A phenylalanine on a strand of the target lay at the heart of this site, with aromatic side chains of an antibody Fv gathered around it. The target was a HicB-like antitoxin domain-containing protein from Gammaproteobacteria. Every structure and outcome here came from computation, and none from an assay.

Target: MLIDFRLEYWIEDDWYVGHLKDVPGVFSQGETLEELQKNVKDAYYMMRASDESDTRELNSHITKIGIQV

Starting Fv: VH: QVQLQESGPGLVKPSETLSLTCAVSGYSISSLAWRGWIRQPPGKGLEWIGSIFFRIFIDYNPSLKSRVTISVDTSKNQFSLKLSSVTAADTAVYYCAGGRNFLKGFDNWGQGTLVTVSS VL: QSVLTQPPSVSAAPGQKVTISCSGSSSNTGLYGVSWYQQLPGTAPKRLIYDSSKRPSGIPDRFSGSKSGTSATLGITGLQTGDEADYYCGTTHGGIGTVFGGGTKLEIK

Predicted structure:
Amino acid sequence: MLIDFRLEYWIEDDWYVGHLKDVPGVFSQGETLEELQKNVKDAYYMMRASDESDTRELNSHITKIGIQV
Amino acid sequence: QVQLQESGPGLVKPSETLSLTCAVSGYSISSLAWRGWIRQPPGKGLEWIGSIFFRIFIDYNPSLKSRVTISVDTSKNQFSLKLSSVTAADTAVYYCAGGRNFLKGFDNWGQGTLVTVSS
Amino acid sequence: QSVLTQPPSVSAAPGQKVTISCSGSSSNTGLYGVSWYQQLPGTAPKRLIYDSSKRPSGIPDRFSGSKSGTSATLGITGLQTGDEADYYCGTTHGGIGTVFGGGTKLEIK
């Protein structure tokens, strides 16, 4: 399933630099916007893989909570 | 030619704060896309401590995150490491490193400085 | 945290070739942009390879890198006694930071 994420980017010292506004901590750089987009996608996938392997010590649980926004 | 040089005390007492500075020469620190700290306990492998990217993004090694602060002083062309509450396990050679494109890894390394944590 | 696995040591004779592997975890961490570093005894690491297969200026072409799936390989041909060192693979991604492999000691015998 394709999900759209908001990419905030700017140019710094000849680099496109950016991060996902909807996913804290995912950022990258590129020589072009297209390269930045690819590299941010790679960072997102690596973050997802890291989260799946980042198992807390014993007795942790995951549940869902609905929040009225 | 970018040159990085670590400085700071070589001996730190347990429970105190390890504090190191990396001086950057040959380049403005603002022109490095990223800079960070790596350590290597005697006879062991490399352990990344943390990095600052483009002055606003910071990643820390999760195992050290609660004790680590990395900062940049652009006016002095330096960046620094503080590691609090040290123990003998923090004895290591500490390297500063960086580059222009962090996806290409650490292009430039300092020579390293041994910090011993001993009572 | 992601783990990069390297053999603890490899050995070969002068003039021969050797490969050093770097494997990501079974959770498919995806090896994106692998770098290789050489650390000669008593010195700081030096970058040999970036983007899994590209050499920085000044690195001889007898050092090579490749990647397939979740595994990366450093190749060294025409081995010289001066190649005796520790070799590390590593990756860096925004939000995750840097992960190094455990290192491989190359012995020339």
């Amino acid at each position: 399933m394709l999900i759209d994420f908001r990419l905030e980017y700017w140019i710094e010292d000849d680099w496109y630099v950016g991060h996902l506004k909807d996913v804290p901590g995912v950022f990258s750089q590129g020589e072009t916007l297209e390269e930045l987009q690819k590299n941010v996608k790679d960072a997102y996938y690596m973050m997802r893989a890291s989260d799946e392997s980042d198992t807390r010590e014993l007795n942790s649980h995951i549940t869902k909570i609905g929040i009225q926004v | 030619q970018v040159q990085l040089q670590e400085s700071g005390p070589g001996l730190v007492k347990p429970s105190e704060t390890l504090s190191l500075t990396c001086a950057v020469s040959g380049y403005s620190i603002s022109s490095l896309a990223w800079r960070g700290w790596i350590r290597q306990p005697p006879g062991k492998g490399l352990e990344w401590i943390g990095s600052i990217f483009f002055r606003i993004f910071i990643d820390y090694n999760p195992s050290l995150k609660s004790r680590v602060t990395i900062s940049v002083d652009t006016s002095k062309n330096q960046f620094s490491l503080k590691l609090s509450s040290v123990t003998a396990a923090d004895t290591a050679v500490y390297y500063c490193a960086g580059g222009r494109n962090f996806l290409k890894g650490f292009d430039n390394w300092g020579q390293g400085t041994l910090v011993t944590v001993s009572s | 945290q992601s783990v990069l696995t390297q053999p603890p040591s490899v050995s070969a004779a002068p003039g021969q070739k050797v490969t050093i592997s770097c494997s990501g975890s079974s959770s498919n961490t995806g090896l994106y942009g692998v770098s290789w570093y050489q650390q000669l005894p008593g010195t700081a690491p030096k970058r040999l390879i970036y983007d899994s297969s590209k050499r920085p200026s000044g690195i001889p072409d007898r050092f090579s890198g490749s990647k397939s799936g979740t595994s990366a390989t450093l190749g060294i041909t025409g081995l010289q006694t001066g190649d005796e060192a520790d070799y590390y693979c590593g990756t860096t991604h925004g939000g995750i930071g840097t992960v190094f492999g455990g290192g491989t000691k190359l012995e020339i015998k």

Numbering runs sequentially along each chain, without an antibody scheme, and residues marked heavy or light belong to the binder. The heavy chain mainly covered the target's strands around that phenylalanine, Phe27, while the light chain met a helix around target Met46. Each round was compared with the reference, the best design up to that point.

Round 1 examined heavy Ser31→Arg, at a CDR-H1 position that grazed target Asp13. Predicted binding was diminished, and the replacement was dropped. The variant could not be placed reliably on the target, so no contacts explained why a positive charge near an aspartate did not help.

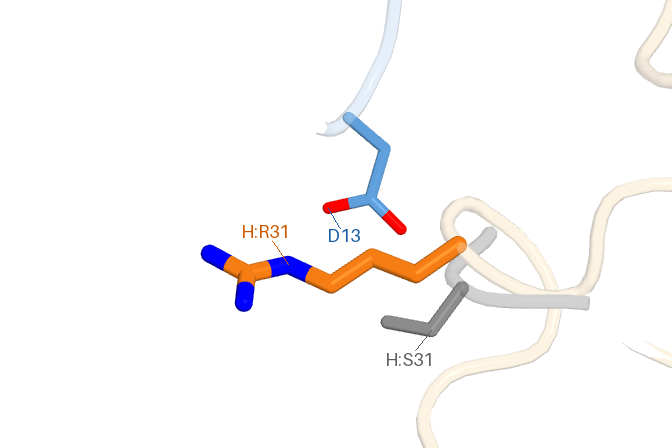
Heavy Ser31→Arg overlaid on the reference pose near target Asp13, with the old side chain gray, the new one orange and the target blue. In every panel, a dashed line is a polar contact in that particular model; only those that persist from model to model count as bonds in the text.

Round 2 swapped in heavy Phe54→Ser, removing a CDR-H2 ring that lay against target Glu12, Trp15, Val17 and Gln29. The variant ended up predicted to bind much like the reference, which stayed. The serine hydrogen-bonded to target Glu12, heavy Phe53 reached target Val17 and Gln29, and heavy Arg100 bonded to the backbone of target Asp13. These gains plausibly offset the lost packing.

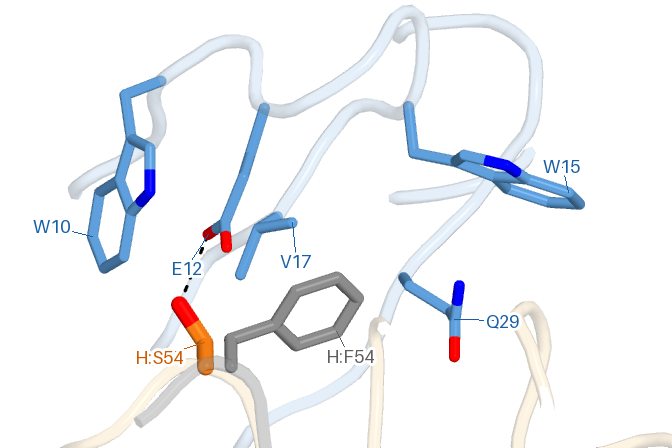
Heavy Phe54→Ser with target Glu12, Trp15, Val17 and Gln29.

Round 3 combined heavy Ile56→Leu, light Thr29→Val and light Ile96→Thr. Heavy Ile56 had rested on target Trp10, light Thr29 had brushed target Ala49, and light Ile96 had covered target Met46 and Met47. Modelled binding dropped, and the set was discarded. No trustworthy pose emerged. A small, polar threonine may suit the methionines poorly, but its effect was not isolated.

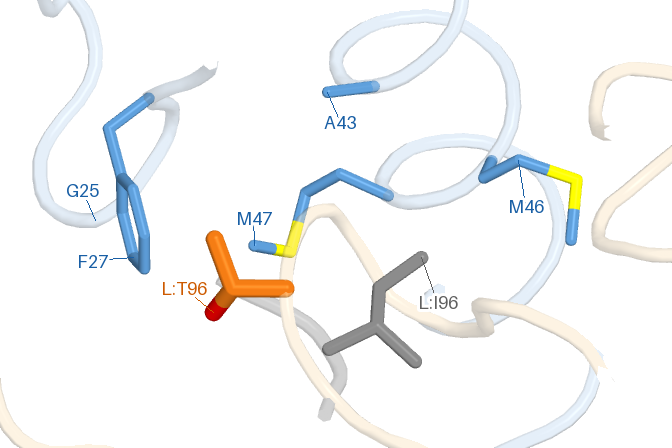
Light Ile96→Thr overlaid on the reference pose near target Met46 and Met47.

Round 4 tried heavy Phe102→Leu in CDR-H3, where the ring lay along target Phe27, Ser28 and Gln29 and the backbone hydrogen-bonded to that glutamine. Given leucine, the binder was expected to bind better, and it became the reference. Leucine kept the backbone bond and the contact with target Phe27. Heavy Trp34 now met that ring too, and heavy Phe53 gained target Val17 and Gln29, while heavy Phe54 left target Trp15 and Gln29. A smaller hydrophobic side chain probably let its neighbours settle around the strand.

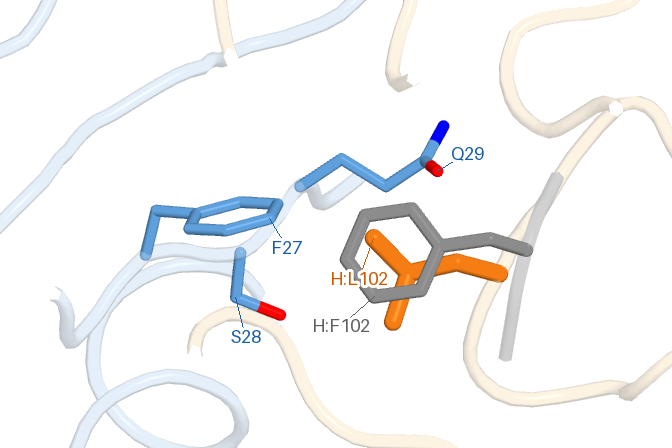
Heavy Phe102→Leu with target Phe27, Ser28 and Gln29.

Round 5 examined heavy Ala33→Ser, heavy Phe54→Val and light Gly94→Pro. The alanine had skimmed target Gln29, the phenylalanine had leaned on target Glu12 and Asp13, and the glycine had bonded backbone to backbone with target Phe27. Computed binding was greatly diminished, and the reference stood. The pose was uncertain, but proline, which restricts the backbone and lacks an amide hydrogen, could have disrupted that pairing.

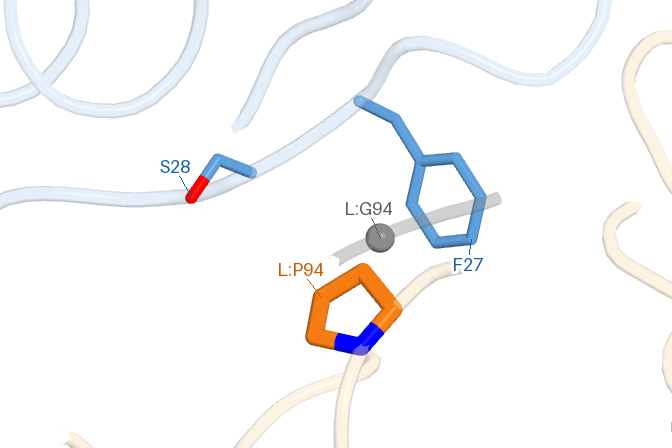
Light Gly94→Pro with target Phe27 and Ser28.

Round 6 brought in heavy Ser30→Lys, heavy Phe53→Tyr and light Leu31→Phe. The serine had just reached target Asp13, the phenylalanine had sat among target Val17, Phe27 and Gln29, and the leucine had touched target Met46. The result was a much weaker predicted binder, which was set aside. Without a dependable structure, burying the tyrosine's hydroxyl was only one possible cost.

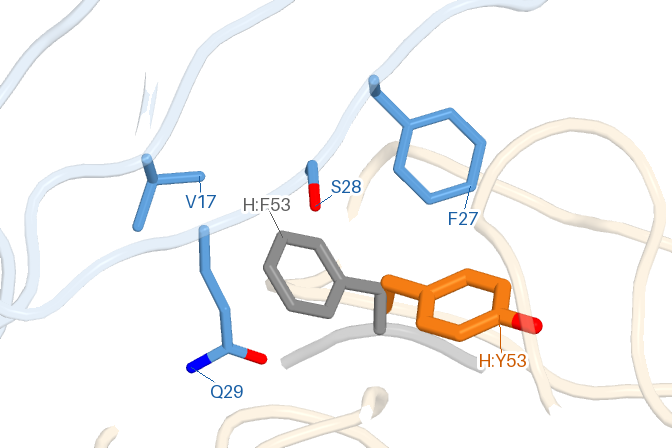
Heavy Phe53→Tyr with target Val17, Phe27 and Gln29.

Round 7 returned to heavy Phe54→Ser, with the ring now against target Glu12 and Asp13. This time predicted binding fell, so phenylalanine stayed. Serine again hydrogen-bonded to target Glu12, but the pose shifted and light Gln1 lost a backbone hydrogen bond to target Ser53. Heavy Phe53 already held the contacts it had gained in round 2, perhaps leaving less room for compensation. A replacement that is neutral in one background can be costly in another.

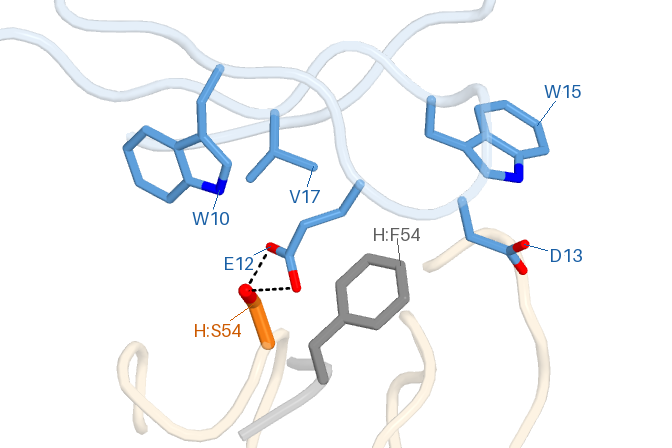
Heavy Phe54→Ser with target Glu12, Asp13 and Trp15.

Round 8 joined heavy Ala33→Pro and Trp34→Tyr in CDR-H1 with heavy Leu103→Val in CDR-H3. The alanine had grazed target Gln29, the tryptophan had met target Phe27, and the leucine had rested on target Asn39. With these, the binder was expected to bind far better, and all three were carried forward.

Proline still only grazed target Gln29, tyrosine made no steady target contact, and valine stayed on target Asn39. Heavy Leu102 gained target Ser28 and light Thr29 settled against target Ala49, while heavy Asn101 left target Gln29. A stiffer loop and smaller side chains may have improved the fit, but the contacts hardly explained so large a gain, and no single replacement could be credited.

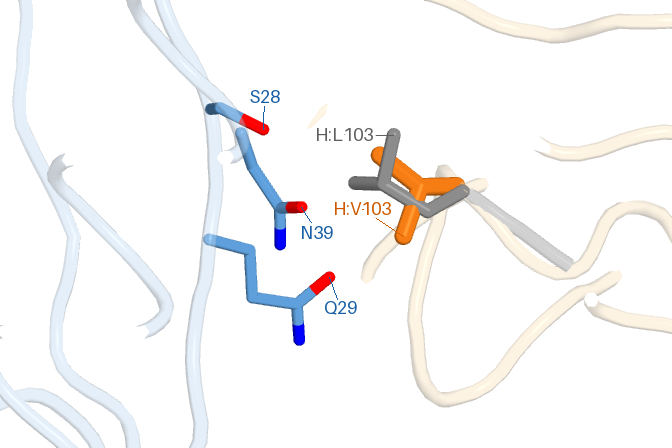
Heavy Leu103→Val with target Ser28, Gln29 and Asn39.

Round 9 examined light Tyr32→Phe, Gly94→Leu and Gly95→Arg. The tyrosine had lain across target Asp42, Tyr45 and Met46. In CDR-L3, light Gly94 had skimmed target Gly25, Val26, Phe27 and Ala43, and light Gly95 had bonded backbone to backbone with target Gly25. Modelled binding was sharply diminished, and none was kept. No reliable pose was found, though large side chains probably crowded this close approach.

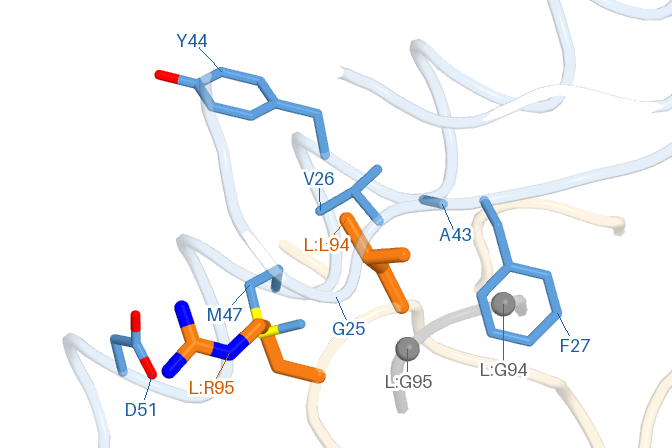
Light Gly94→Leu and Gly95→Arg overlaid on the reference pose near target Gly25, Phe27 and Ala43.

Round 10 swapped in light Gly94→Lys and Gly95→Leu at the same glycines, plus heavy Phe54→Glu, whose ring now touched target Glu12 and Val17. The binder came out far weaker in the prediction, leaving the reference unchanged. Its placement was unresolved. Crowding at the glycines and repulsion from target Glu12 were both plausible.

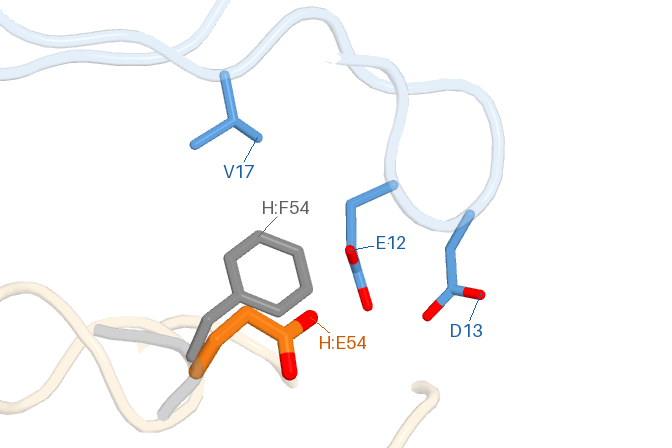
Heavy Phe54→Glu overlaid on the reference pose near target Glu12, Asp13 and Val17.

Round 11 changed CDR-H2 through heavy Phe53→Asp, Phe54→Arg and Asp59→Ile. Together the rings had covered target Glu12, Val17, Phe27 and Gln29, and the aspartate had touched target Phe27. Computed binding dropped steeply, and the set was discarded. There was no dependable pose, but putting charges where rings had covered hydrophobic surface was a likely penalty.

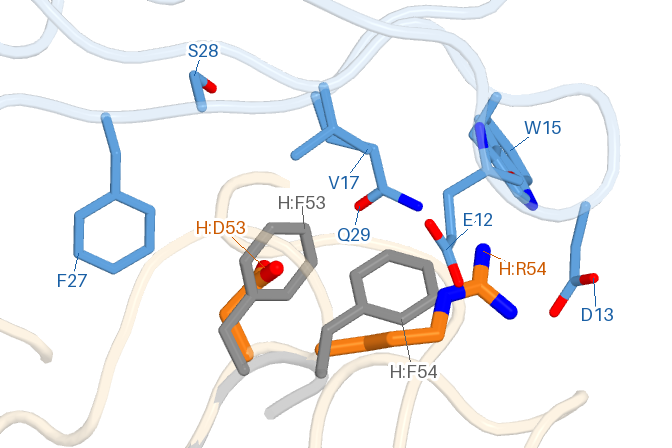
Heavy Phe53→Asp and Phe54→Arg overlaid on the reference pose near target Glu12, Val17 and Phe27.

Round 12 made the single replacement light His93→Val, where the histidine pressed against target Ala43 and Met46. Given valine, the binder was expected to bind far worse, so histidine stayed. Although the complex could not be modelled confidently, the loss belonged to this replacement alone. A short, branched valine may fail to reach the helix as the ring did.

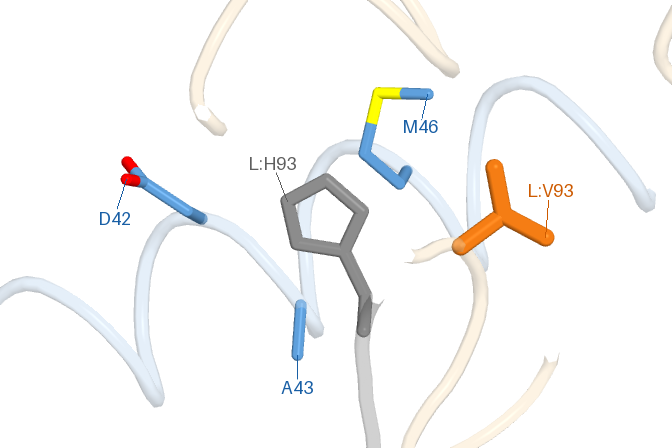
Light His93→Val overlaid on the reference pose near target Asp42, Ala43 and Met46.

Round 13 examined light Tyr32→Phe by itself, at the CDR-L1 ring spanning target Asp42, Tyr45 and Met46. Predicted binding was essentially unaffected, and the reference kept tyrosine. Phenylalanine made the same contacts, suggesting that the hydroxyl was dispensable and that the glycine replacements had driven the loss in round 9.

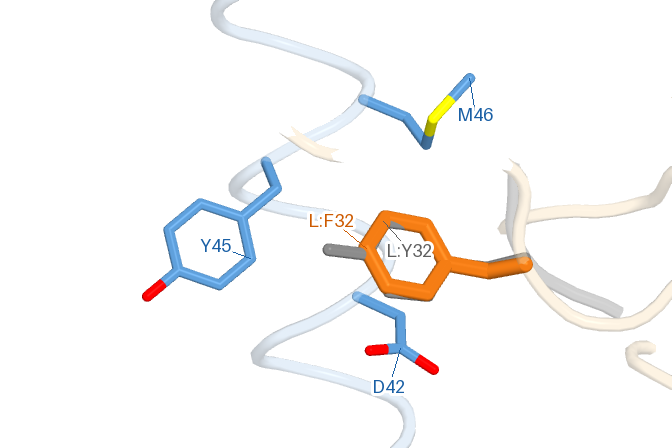
Light Tyr32→Phe with target Asp42, Tyr45 and Met46.

Round 14 introduced heavy Pro33→Arg, heavy Phe54→Tyr and light Gly95→Ser. The proline had brushed target Gln29, the ring had met target Glu12 and Val17, and the glycine had bonded to target Gly25. This produced a much weaker modelled binder, which was not kept. Arginine found no steady partner, tyrosine lay against and hydrogen-bonded to target Trp10, and serine touched target Ala43 and bonded to its backbone.

Heavy Asn101 regained target Gln29 and light Gly94 paired with the backbone of target Phe27, but light Thr29, Tyr32 and Ile96 lost target Ala49, Tyr45 and Met47, respectively. The new hydrogen bonds apparently did not repay the looser packing along the helix.

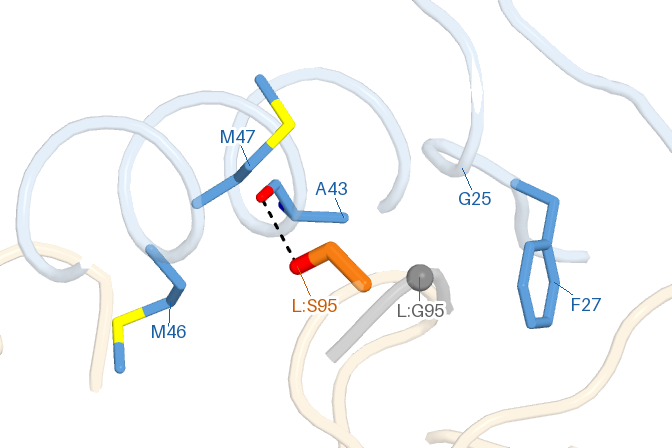
Light Gly95→Ser with target Gly25, Ala43 and Met47.

Round 15 combined heavy Phe53→Trp, heavy Asn101→Thr and light Gly95→Leu. The ring had sat among target Val17, Phe27 and Gln29, the asparagine against target Trp15, and the glycine beside target Gly25. Predicted binding fell sharply, and the reference held. No clear pose resulted, though added bulk at either the ring or the glycine could have been responsible.

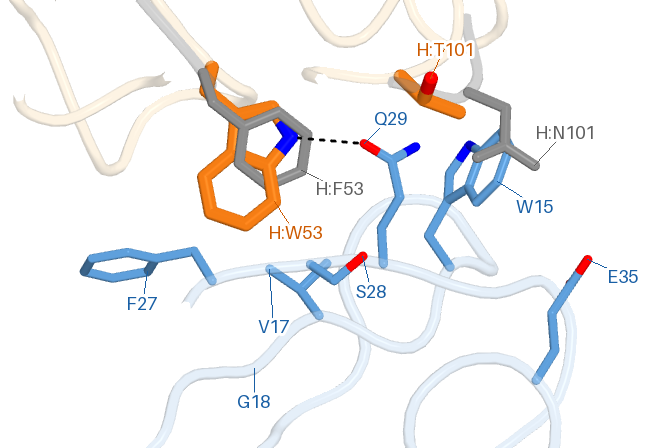
Heavy Phe53→Trp and Asn101→Thr with target Trp15, Val17, Phe27 and Gln29.

Round 16 tried light Gly30→Tyr, Gly94→Tyr and Gly95→Ala. The first glycine had grazed target Met46, while the others lay by target Gly25. So changed, the binder was expected to bind far worse, and the glycines stayed. The structure was uncertain, but this again suggested a need for small or flexible residues.

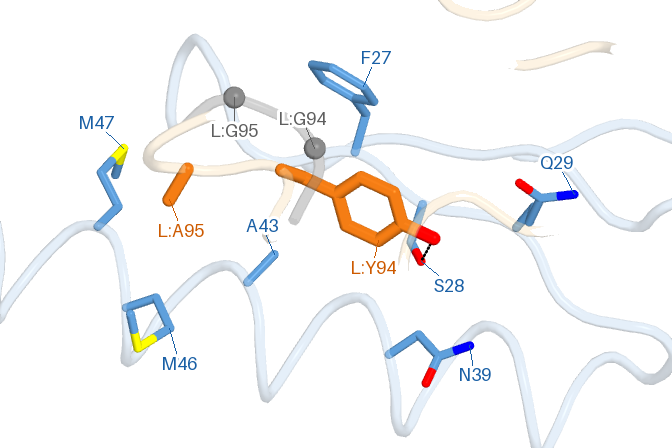
Light Gly94→Tyr and Gly95→Ala with target Phe27, Ala43 and Met46.

Round 17 examined heavy Pro33→Thr, heavy Leu102→Arg and light His93→Asn. The proline had skimmed target Gln29, the leucine had lain on target Phe27 and Ser28, and the histidine on target Ala43 and Met46. Computed binding was greatly diminished, and the set was dropped. With no reliable pose, a buried charge and the loss of the histidine ring remained inseparable possibilities.

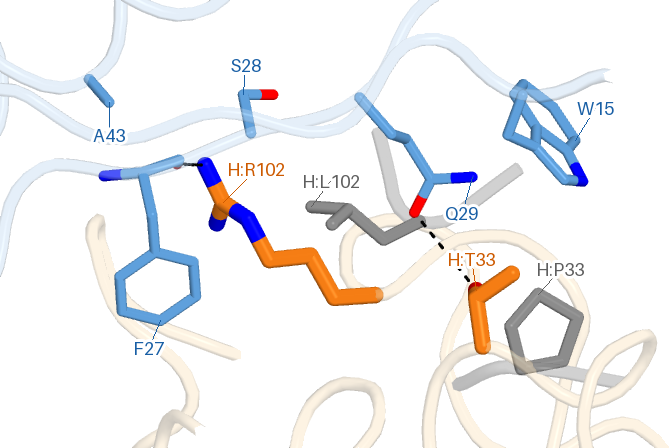
Heavy Leu102→Arg and Pro33→Thr with target Phe27, Ser28 and Gln29.

The best design was the reference from round 8, carrying heavy Ala33→Pro, Trp34→Tyr, Phe102→Leu and Leu103→Val. Its interface was modelled confidently, and its predicted binding was far better than at the start.

Final Fv: VH: QVQLQESGPGLVKPSETLSLTCAVSGYSISSLPYRGWIRQPPGKGLEWIGSIFFRIFIDYNPSLKSRVTISVDTSKNQFSLKLSSVTAADTAVYYCAGGRNLVKGFDNWGQGTLVTVSS VL: QSVLTQPPSVSAAPGQKVTISCSGSSSNTGLYGVSWYQQLPGTAPKRLIYDSSKRPSGIPDRFSGSKSGTSATLGITGLQTGDEADYYCGTTHGGIGTVFGGGTKLEIK

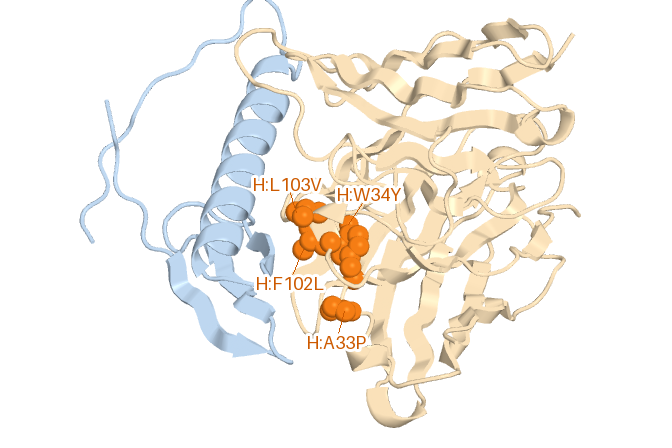
The final complex, with the target pale blue, the binder pale orange and side chains that differ from the start as orange spheres.

On the target's strands, the predictions favored hydrophobic cover of moderate size: heavy Phe53, Phe57 and Leu102 around target Phe27, with the backbones of heavy Arg100 and Leu102 bonded to target Gln29. Leucine at heavy 102 was the only isolated gain, while heavy Pro33, Tyr34 and Val103 helped as a set. Once that leucine was present, heavy 54 fared better as phenylalanine than as serine.

Along the helix, they favored light His93, a ring at light 32 with or without its hydroxyl, and probably the hydrophobic light Ile96, all around target Met46. They disfavored valine at light 93 and arginine at heavy 31. On the weaker evidence of combined replacements, they also argued against charges at heavy 53, 54 and 102, and against giving up the glycines at light 94 and 95, where the binder's backbone ran close to the target's.